# Nanobody mutations against a fluoroacetyl-CoA-specific thioesterase-like protein

The target is a fluoroacetyl-CoA-specific thioesterase-like domain-containing protein from a Chloroflexota bacterium.

Target sequence, possibly a single domain: MIGLMEITSHRSVERLLPEGHTTVGYEVHVRHLAPTAPGATIEVTTRLTEVKGNKLYFDVECREGDKLLGSGIHKRAIVPADF

Starting nanobody: QVQLQESGGGLVQPGGSLRLSCAASGSISILFDMGWYRQTPGNQRELVATIFIGGLTKYADSLKGRFTISRENAENTVYLQMNSLKPEDTAIYYCKYLEVIDTYTDRDYWGQGTQVTVSS

Predicted complex (target, then binder):
Amino acid sequence: MIGLMEITSHRSVERLLPEGHTTVGYEVHVRHLAPTAPGATIEVTTRLTEVKGNKLYFDVECREGDKLLGSGIHKRAIVPADF
Amino acid sequence: QVQLQESGGGLVQPGGSLRLSCAASGSISILFDMGWYRQTPGNQRELVATIFIGGLTKYADSLKGRFTISRENAENTVYLQMNSLKPEDTAIYYCKYLEVIDTYTDRDYWGQGTQVTVSS
Repeated sequence: MIGLMEITSHRSVERLLPEGHTTVGYEVHVRHLAPTAPGATIEVTTRLTEVKGNKLYFDVECREGDKLLGSGIHKRAIVPADF
Repeated sequence: QVQLQESGGGLVQPGGSLRLSCAASGSISILFDMGWYRQTPGNQRELVATIFIGGLTKYADSLKGRFTISRENAENTVYLQMNSLKPEDTAIYYCKYLEVIDTYTDRDYWGQGTQVTVSS
């Protein structure tokens, strides 16, 4: 579930950002390894692995119990929240 | 557990400079901000400067560009360069370390404080 990986990564750093700033995703490189069963409980885990200027790099993973559903890398940039 | 060690305070003449440092040790993560606050007797702690994840900085408006915060990530140390010091800058300066544990949980760590005295 790529959308949940992005939301989870965004939320994980949100409170460490200066007022008036957010992150935007610009890269998702994820292998989709298995389909999600109907009604199943899934767990998304994100881990910030590197900070390089305004760029944030995450390892992302999605599981159903012990079953790996997807994994990969997600990249976000710190940007002003307004245009 | 994070421990903070401040240094660099002392007595200085008006117009002088000091460089404060704060070294963080213990279970350091990359999910943190650091900053400096100051407190005078009878008043609440006030923000001096923050350096955020990703390297952006914020300063209290009243400092008029006299102070600079910087970070040396290899040593988990932040510095506060204080120039053109005035008697009004006399205060205890505290280092703050903020980390986010999860969606609802922050953890603040404070140093013991270092006295800066600007004497006319």

All structures and binding outcomes here are computed predictions, and none has been checked by experiment.

## Round 1: D106→L

In the nanobody's CDR3, D106 lies against target R15 and forms a salt bridge with it. With leucine there, predicted affinity decreases, and the starting design remains the parent. The variant cannot be placed reliably on the target, so the lost charge pair is only a possible cause in this background.

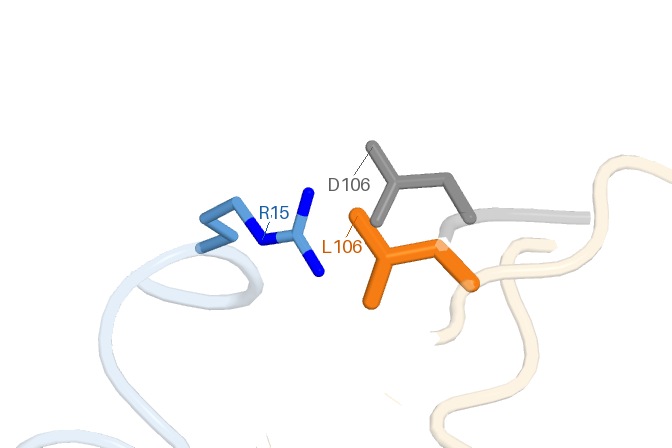
D106→L near target R15, with the variant overlaid on the parent's pose (old side chain gray, new one orange, target residues blue). Only one of the repeated predictions is pictured each time, with dashes for its possible hydrogen bonds; the description keeps to bonds found in a majority of the models.

## Round 2: I30→K

Lysine replaces I30 of CDR1, which rests on target L48, T49 and E50. Predicted binding is essentially unchanged, and the parent stays. K30 touches only T49 and hydrogen-bonds to its backbone, which may offset the lost packing.

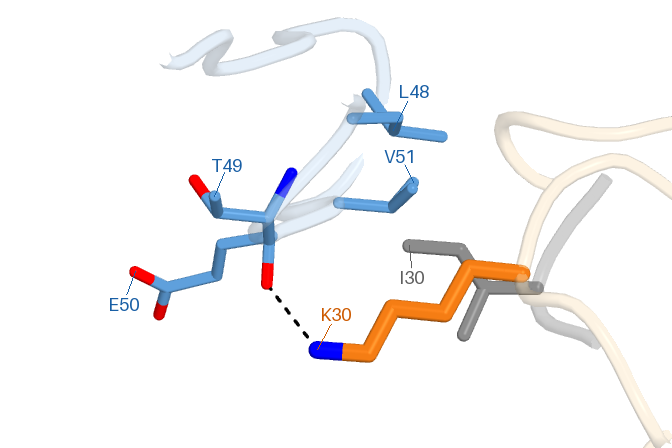
I30→K beside target L48, T49, E50 and V51.

## Round 3: L31→P

L31 of CDR1 contacts target L16 and L48. Proline brings a large predicted gain, and the variant becomes the parent.

P31 meets target V51, while binder F32 takes over L16 and L48. In CDR3, T103 reaches target T8, though the backbones of D102 and T103 lose their hydrogen bonds to target R15. The benefit plausibly comes from a rearranged CDR1 that sets an aromatic ring on the hydrophobic surface.

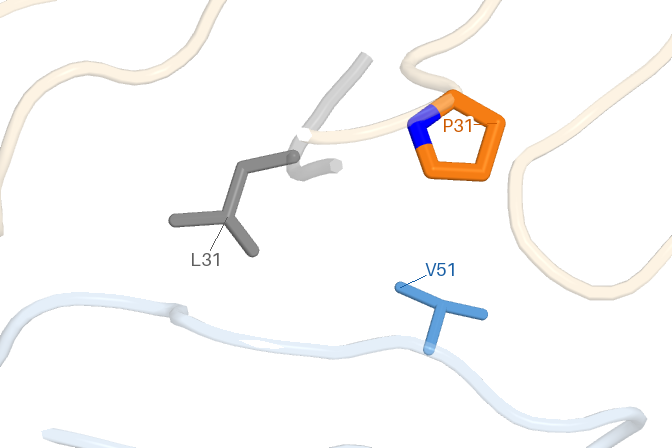
L31→P near target V51, with the earlier binder overlaid on the new pose.

## Round 4: I53→L + D106→L

I53 of CDR2 touches target L16, V51 and L56, and binder D106 pairs with target R15. The double mutant is a far poorer predicted binder and is dropped. It has no dependable modelled pose, so contacts cannot explain the result, although the loss echoes round 1.

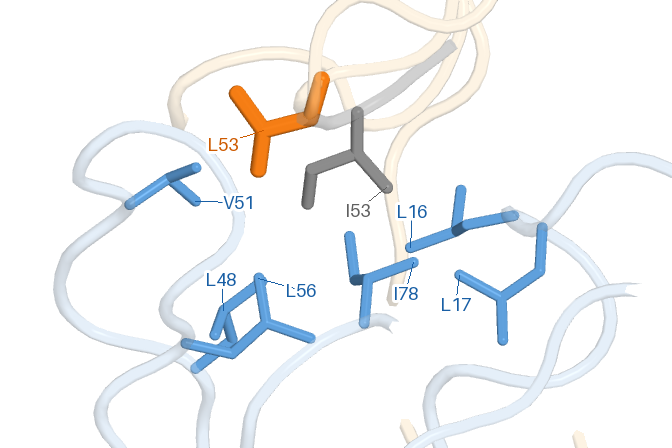
I53→L overlaid on the parent's pose, among target L16, L48, V51 and L56.

## Round 5: D33→N + G55→D

D33 of CDR1 lies on target L16, while G55 of CDR2 makes no lasting contact. The predicted effect is negative, and neither mutation is kept.

N33 adds a hydrogen bond to the L16 backbone, and D55 stays unengaged. Binder P31 loses target V51, and binder T103 loses target T8. Replacing a flexible glycine may strain CDR2, but the two effects are not separated.

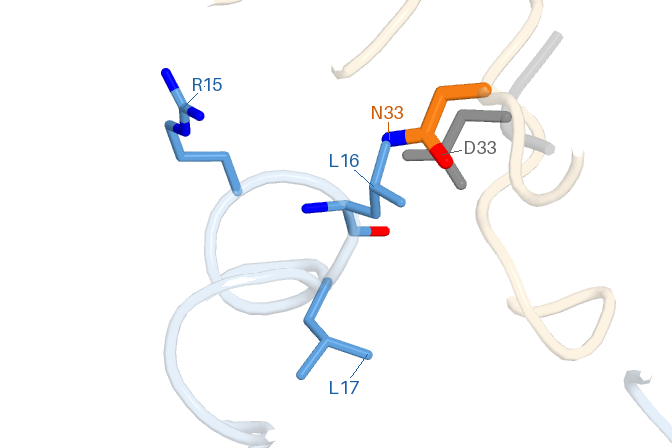
D33→N beside target R15, L16 and L17.

## Round 6: F52→W + L56→N + D102→Y

Binder F52 covers target L17 and P18, binder L56 meets target P18 and H21, and binder D102 grazes target T46. The variant underperforms severely in silico, leaving the parent in place. No trustworthy pose emerges. Larger rings may crowd the interface, or asparagine may weaken the nonpolar contact with P18, but no single mutation can be blamed.

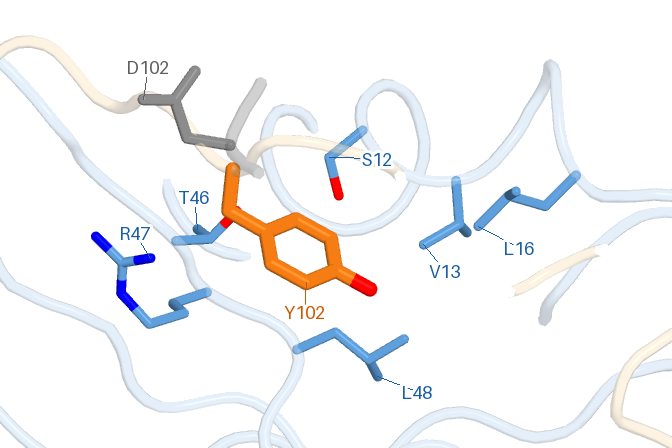
D102→Y overlaid on the parent's pose, near target S12, V13, L16 and T46.

## Round 7: I53→L + T105→G

Binder I53 sits against target L16, V51 and L56, whereas T105 of CDR3 has no stable partner. The result is a predicted loss, and the pair is set aside.

L53 reaches target V13, L16, L48 and L56, and G105 brushes target R15, but the pose shifts. Binder P31 moves from target V51 to L48, binder I30 loses target E50, and binder F32 loses target L16. This disturbance of CDR1 may outweigh the new packing.

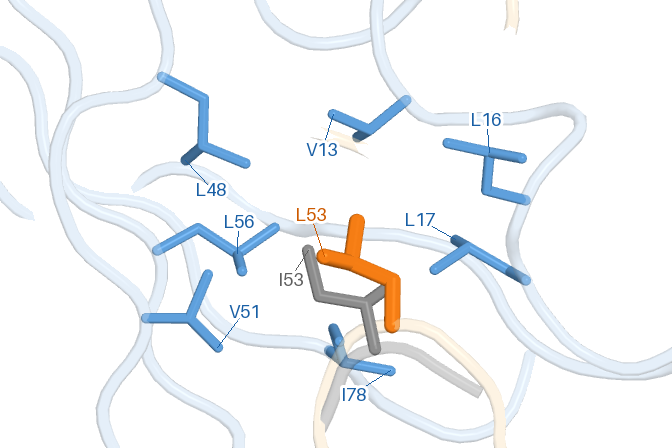
I53→L among target V13, L16, L48, V51 and L56.

## Round 8: I53→L + V100→L + D106→L

In the parent, I53 contacts target L16, V51 and L56, V100 touches target L16, and D106 forms the salt bridge to target R15. Predicted affinity increases, making this variant the new parent.

L53 nestles against target V13, L16, L48 and L56, L100 against S12 and L16, and L106 against R15 and L16. Binder Y104 gains target T8, R11 and S12 as binder T103 leaves T8. Only V100→L distinguishes this design from that of round 4, so it accounts for the reversal in this background. The longer side chain may complete a hydrophobic cluster around L16 that makes the salt bridge dispensable.

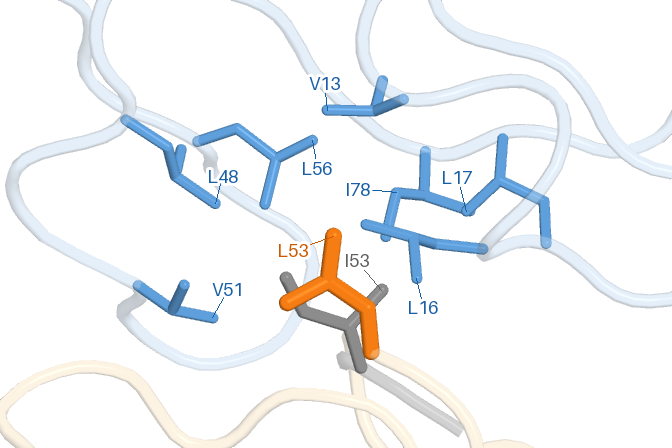
I53→L in the triple mutant, with target V13, L16, L48 and L56.

## Round 9: D33→N + T105→G

Binder D33 rests on target L16, and binder T105 has no persistent contact. The variant outperforms the parent in silico and replaces it.

N33 keeps the packing and hydrogen-bonds to the L16 backbone. G105 skims target R15, and binder Y104 loses target T8. Unlike aspartate, asparagine can donate a hydrogen bond and brings no charge to a nonpolar patch, which may explain the gain. Neither mutation is tested alone, however, and both appear in earlier predicted losses.

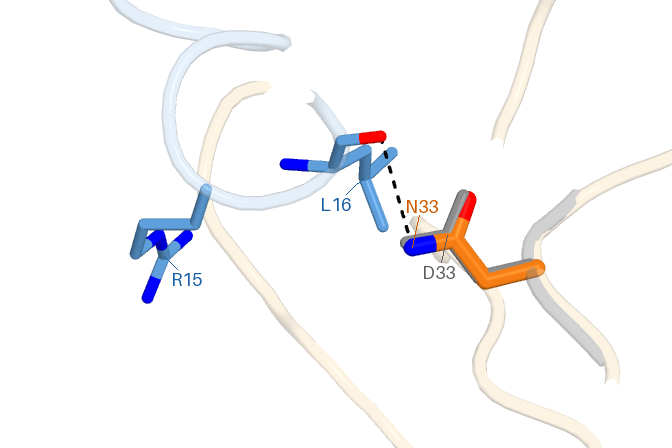
D33→N with target R15 and L16.

## Round 10: T103→P

T103 of CDR3 now hydrogen-bonds to the backbone of target T46. The proline variant is a poorer predicted binder and is not retained. P103 only grazes target T8 and S12, and binder Y104 loses S12. Proline has neither a hydroxyl nor a backbone NH, so the missing bond is a likely cause.

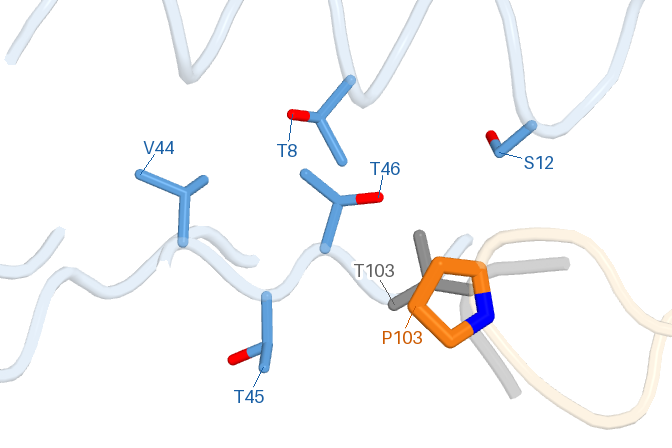
T103→P near target T8, S12 and T46.

## Round 11: G105→N

Binder G105 makes only faint contact with target R15. Asparagine has a neutral predicted effect, so glycine stays. N105 is just as peripheral, and binder Y104 regains target T8 without evident benefit.

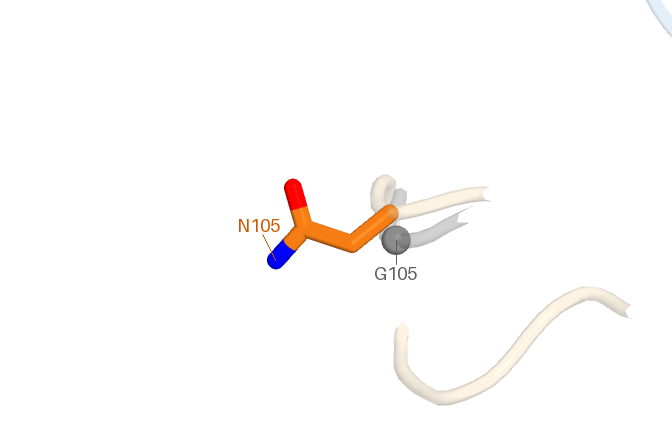
G105→N, with no target residue close enough to draw.

## Round 12: P31→I + T103→A

Binder P31 touches target V51, and binder T103 bonds to the backbone of target T46. Predicted affinity decreases sharply, and the parent is kept.

I31 has no steady partner, and A103 lightly brushes target T8, S12 and T46. Binder L100 loses target S12, and binder Y104 loses target R11 and S12. Binder L53 gains target V51 and a backbone-to-backbone hydrogen bond with target L16, evidently too little to compensate. A loosened CDR3 would agree with round 10, though I31 may also contribute.

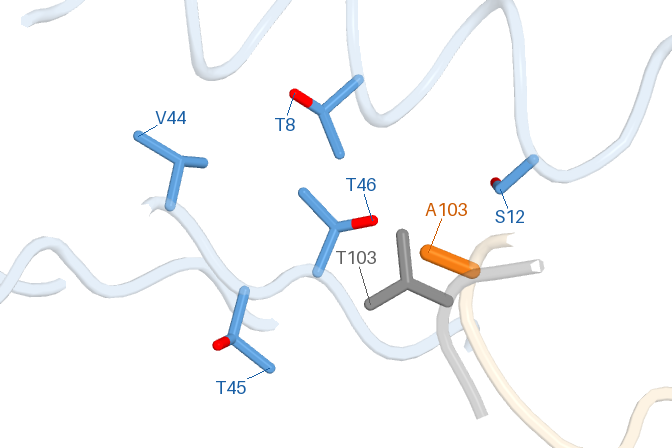
T103→A near target T8, S12 and T46.

## Round 13: G105→S

Serine replaces binder G105, at the fringe of target R15. Predicted affinity holds level, and the mutation is not adopted. Binder Y104 again picks up target T8, but S105 scarcely reaches R15, so its hydroxyl probably adds little.

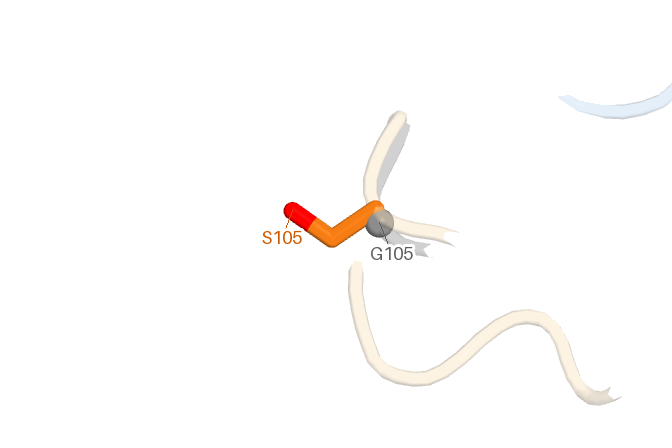
G105→S, with no target residue within drawing range.

## Round 14: L53→V

Binder L53 contacts target V13, L16, L48 and L56. Valine performs about equally in silico, and leucine is retained. V53 touches target L16 and V51, suggesting that a smaller aliphatic side chain suffices here.

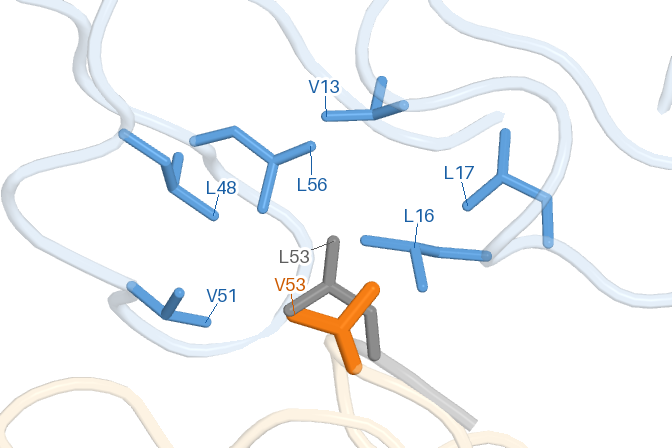
L53→V among target V13, L16, L48, V51 and L56.

## Round 15: P31→Q

Binder P31 leans on target V51. Glutamine gives neither a predicted gain nor a loss, and the parent stands. Q31 has no consistent contact, so neither the proline ring nor its V51 contact seems essential. Round 3 may owe more to removing leucine and making room for binder F32.

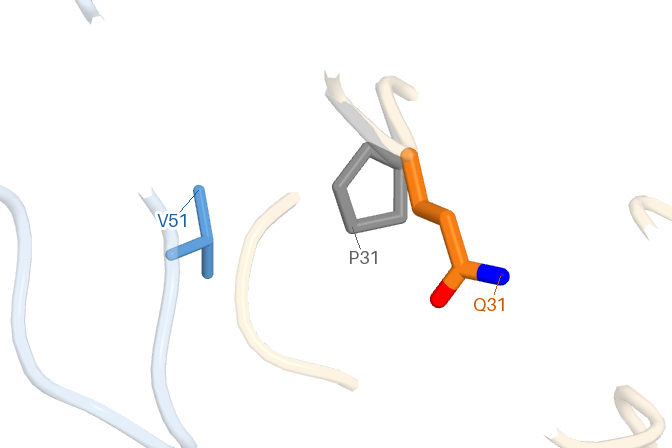
P31→Q beside target V51.

## Round 16: G105→W

Tryptophan replaces binder G105, which hardly meets target R15. Predicted binding is comparable, and the parent is unchanged. W105 remains marginal to R15, while binder Y104 recovers target T8. Tolerance of such bulk suggests that this position faces solvent.

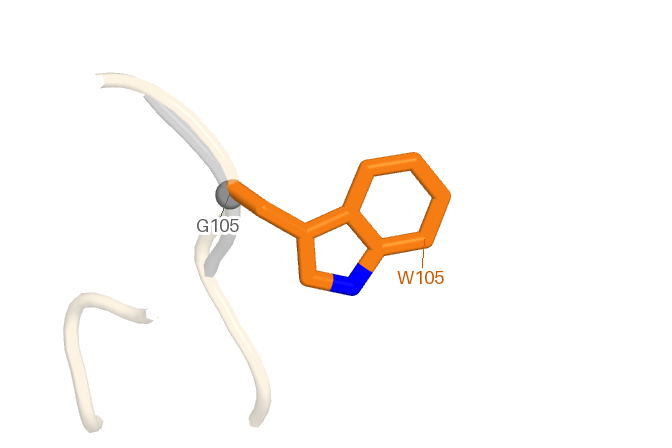
G105→W, with no target residue near enough to show.

## Final design and what the target favors

The best design comes from round 9 and carries L31→P + D33→N + I53→L + V100→L + T105→G + D106→L. It is a far better predicted binder than the start, with a confidently modelled interface.

Final sequence: QVQLQESGGGLVQPGGSLRLSCAASGSISIPFNMGWYRQTPGNQRELVATIFLGGLTKYADSLKGRFTISRENAENTVYLQMNSLKPEDTAIYYCKYLELIDTYGLRDYWGQGTQVTVSS

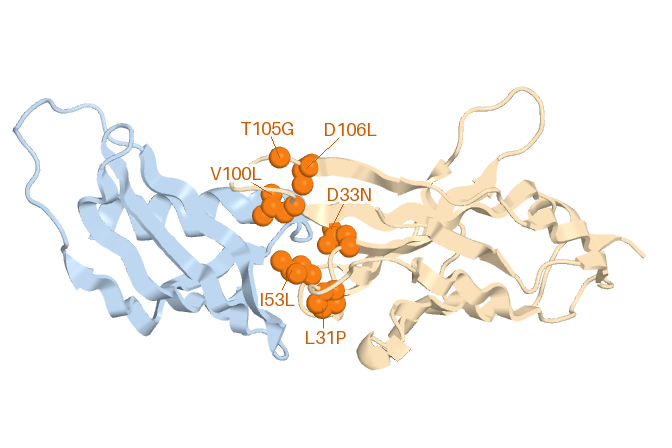
The final complex, with the target pale blue, the binder pale orange and side chains that differ from the start as orange spheres.

The predictions favor a hydrophobic enclosure of target L16, built from binder F32, L53, L98, L100 and L106, with neutral N33 bonding to the L16 backbone. Position 53 accepts valine as well as leucine, while leucines at 53 and 106 give a predicted gain only alongside L100. On the flanks, binder I30 covers target L48 to E50, and binder F52 and L56 cover the region around target P18. In CDR3, the models favor threonine at 103 for its bond to the target T46 backbone, with aromatic Y104 lying on the target helix at R11 and S12.

Binder position 105 is permissive, 30 tolerates lysine, and 31 takes proline or glutamine. The predictions argue against leucine at 31, losing the T103 hydrogen bond, and removing the D106 salt bridge without compensating packing. G55→D, P31→I and F52→W + L56→N + D102→Y also warrant caution, though they are seen only in combinations.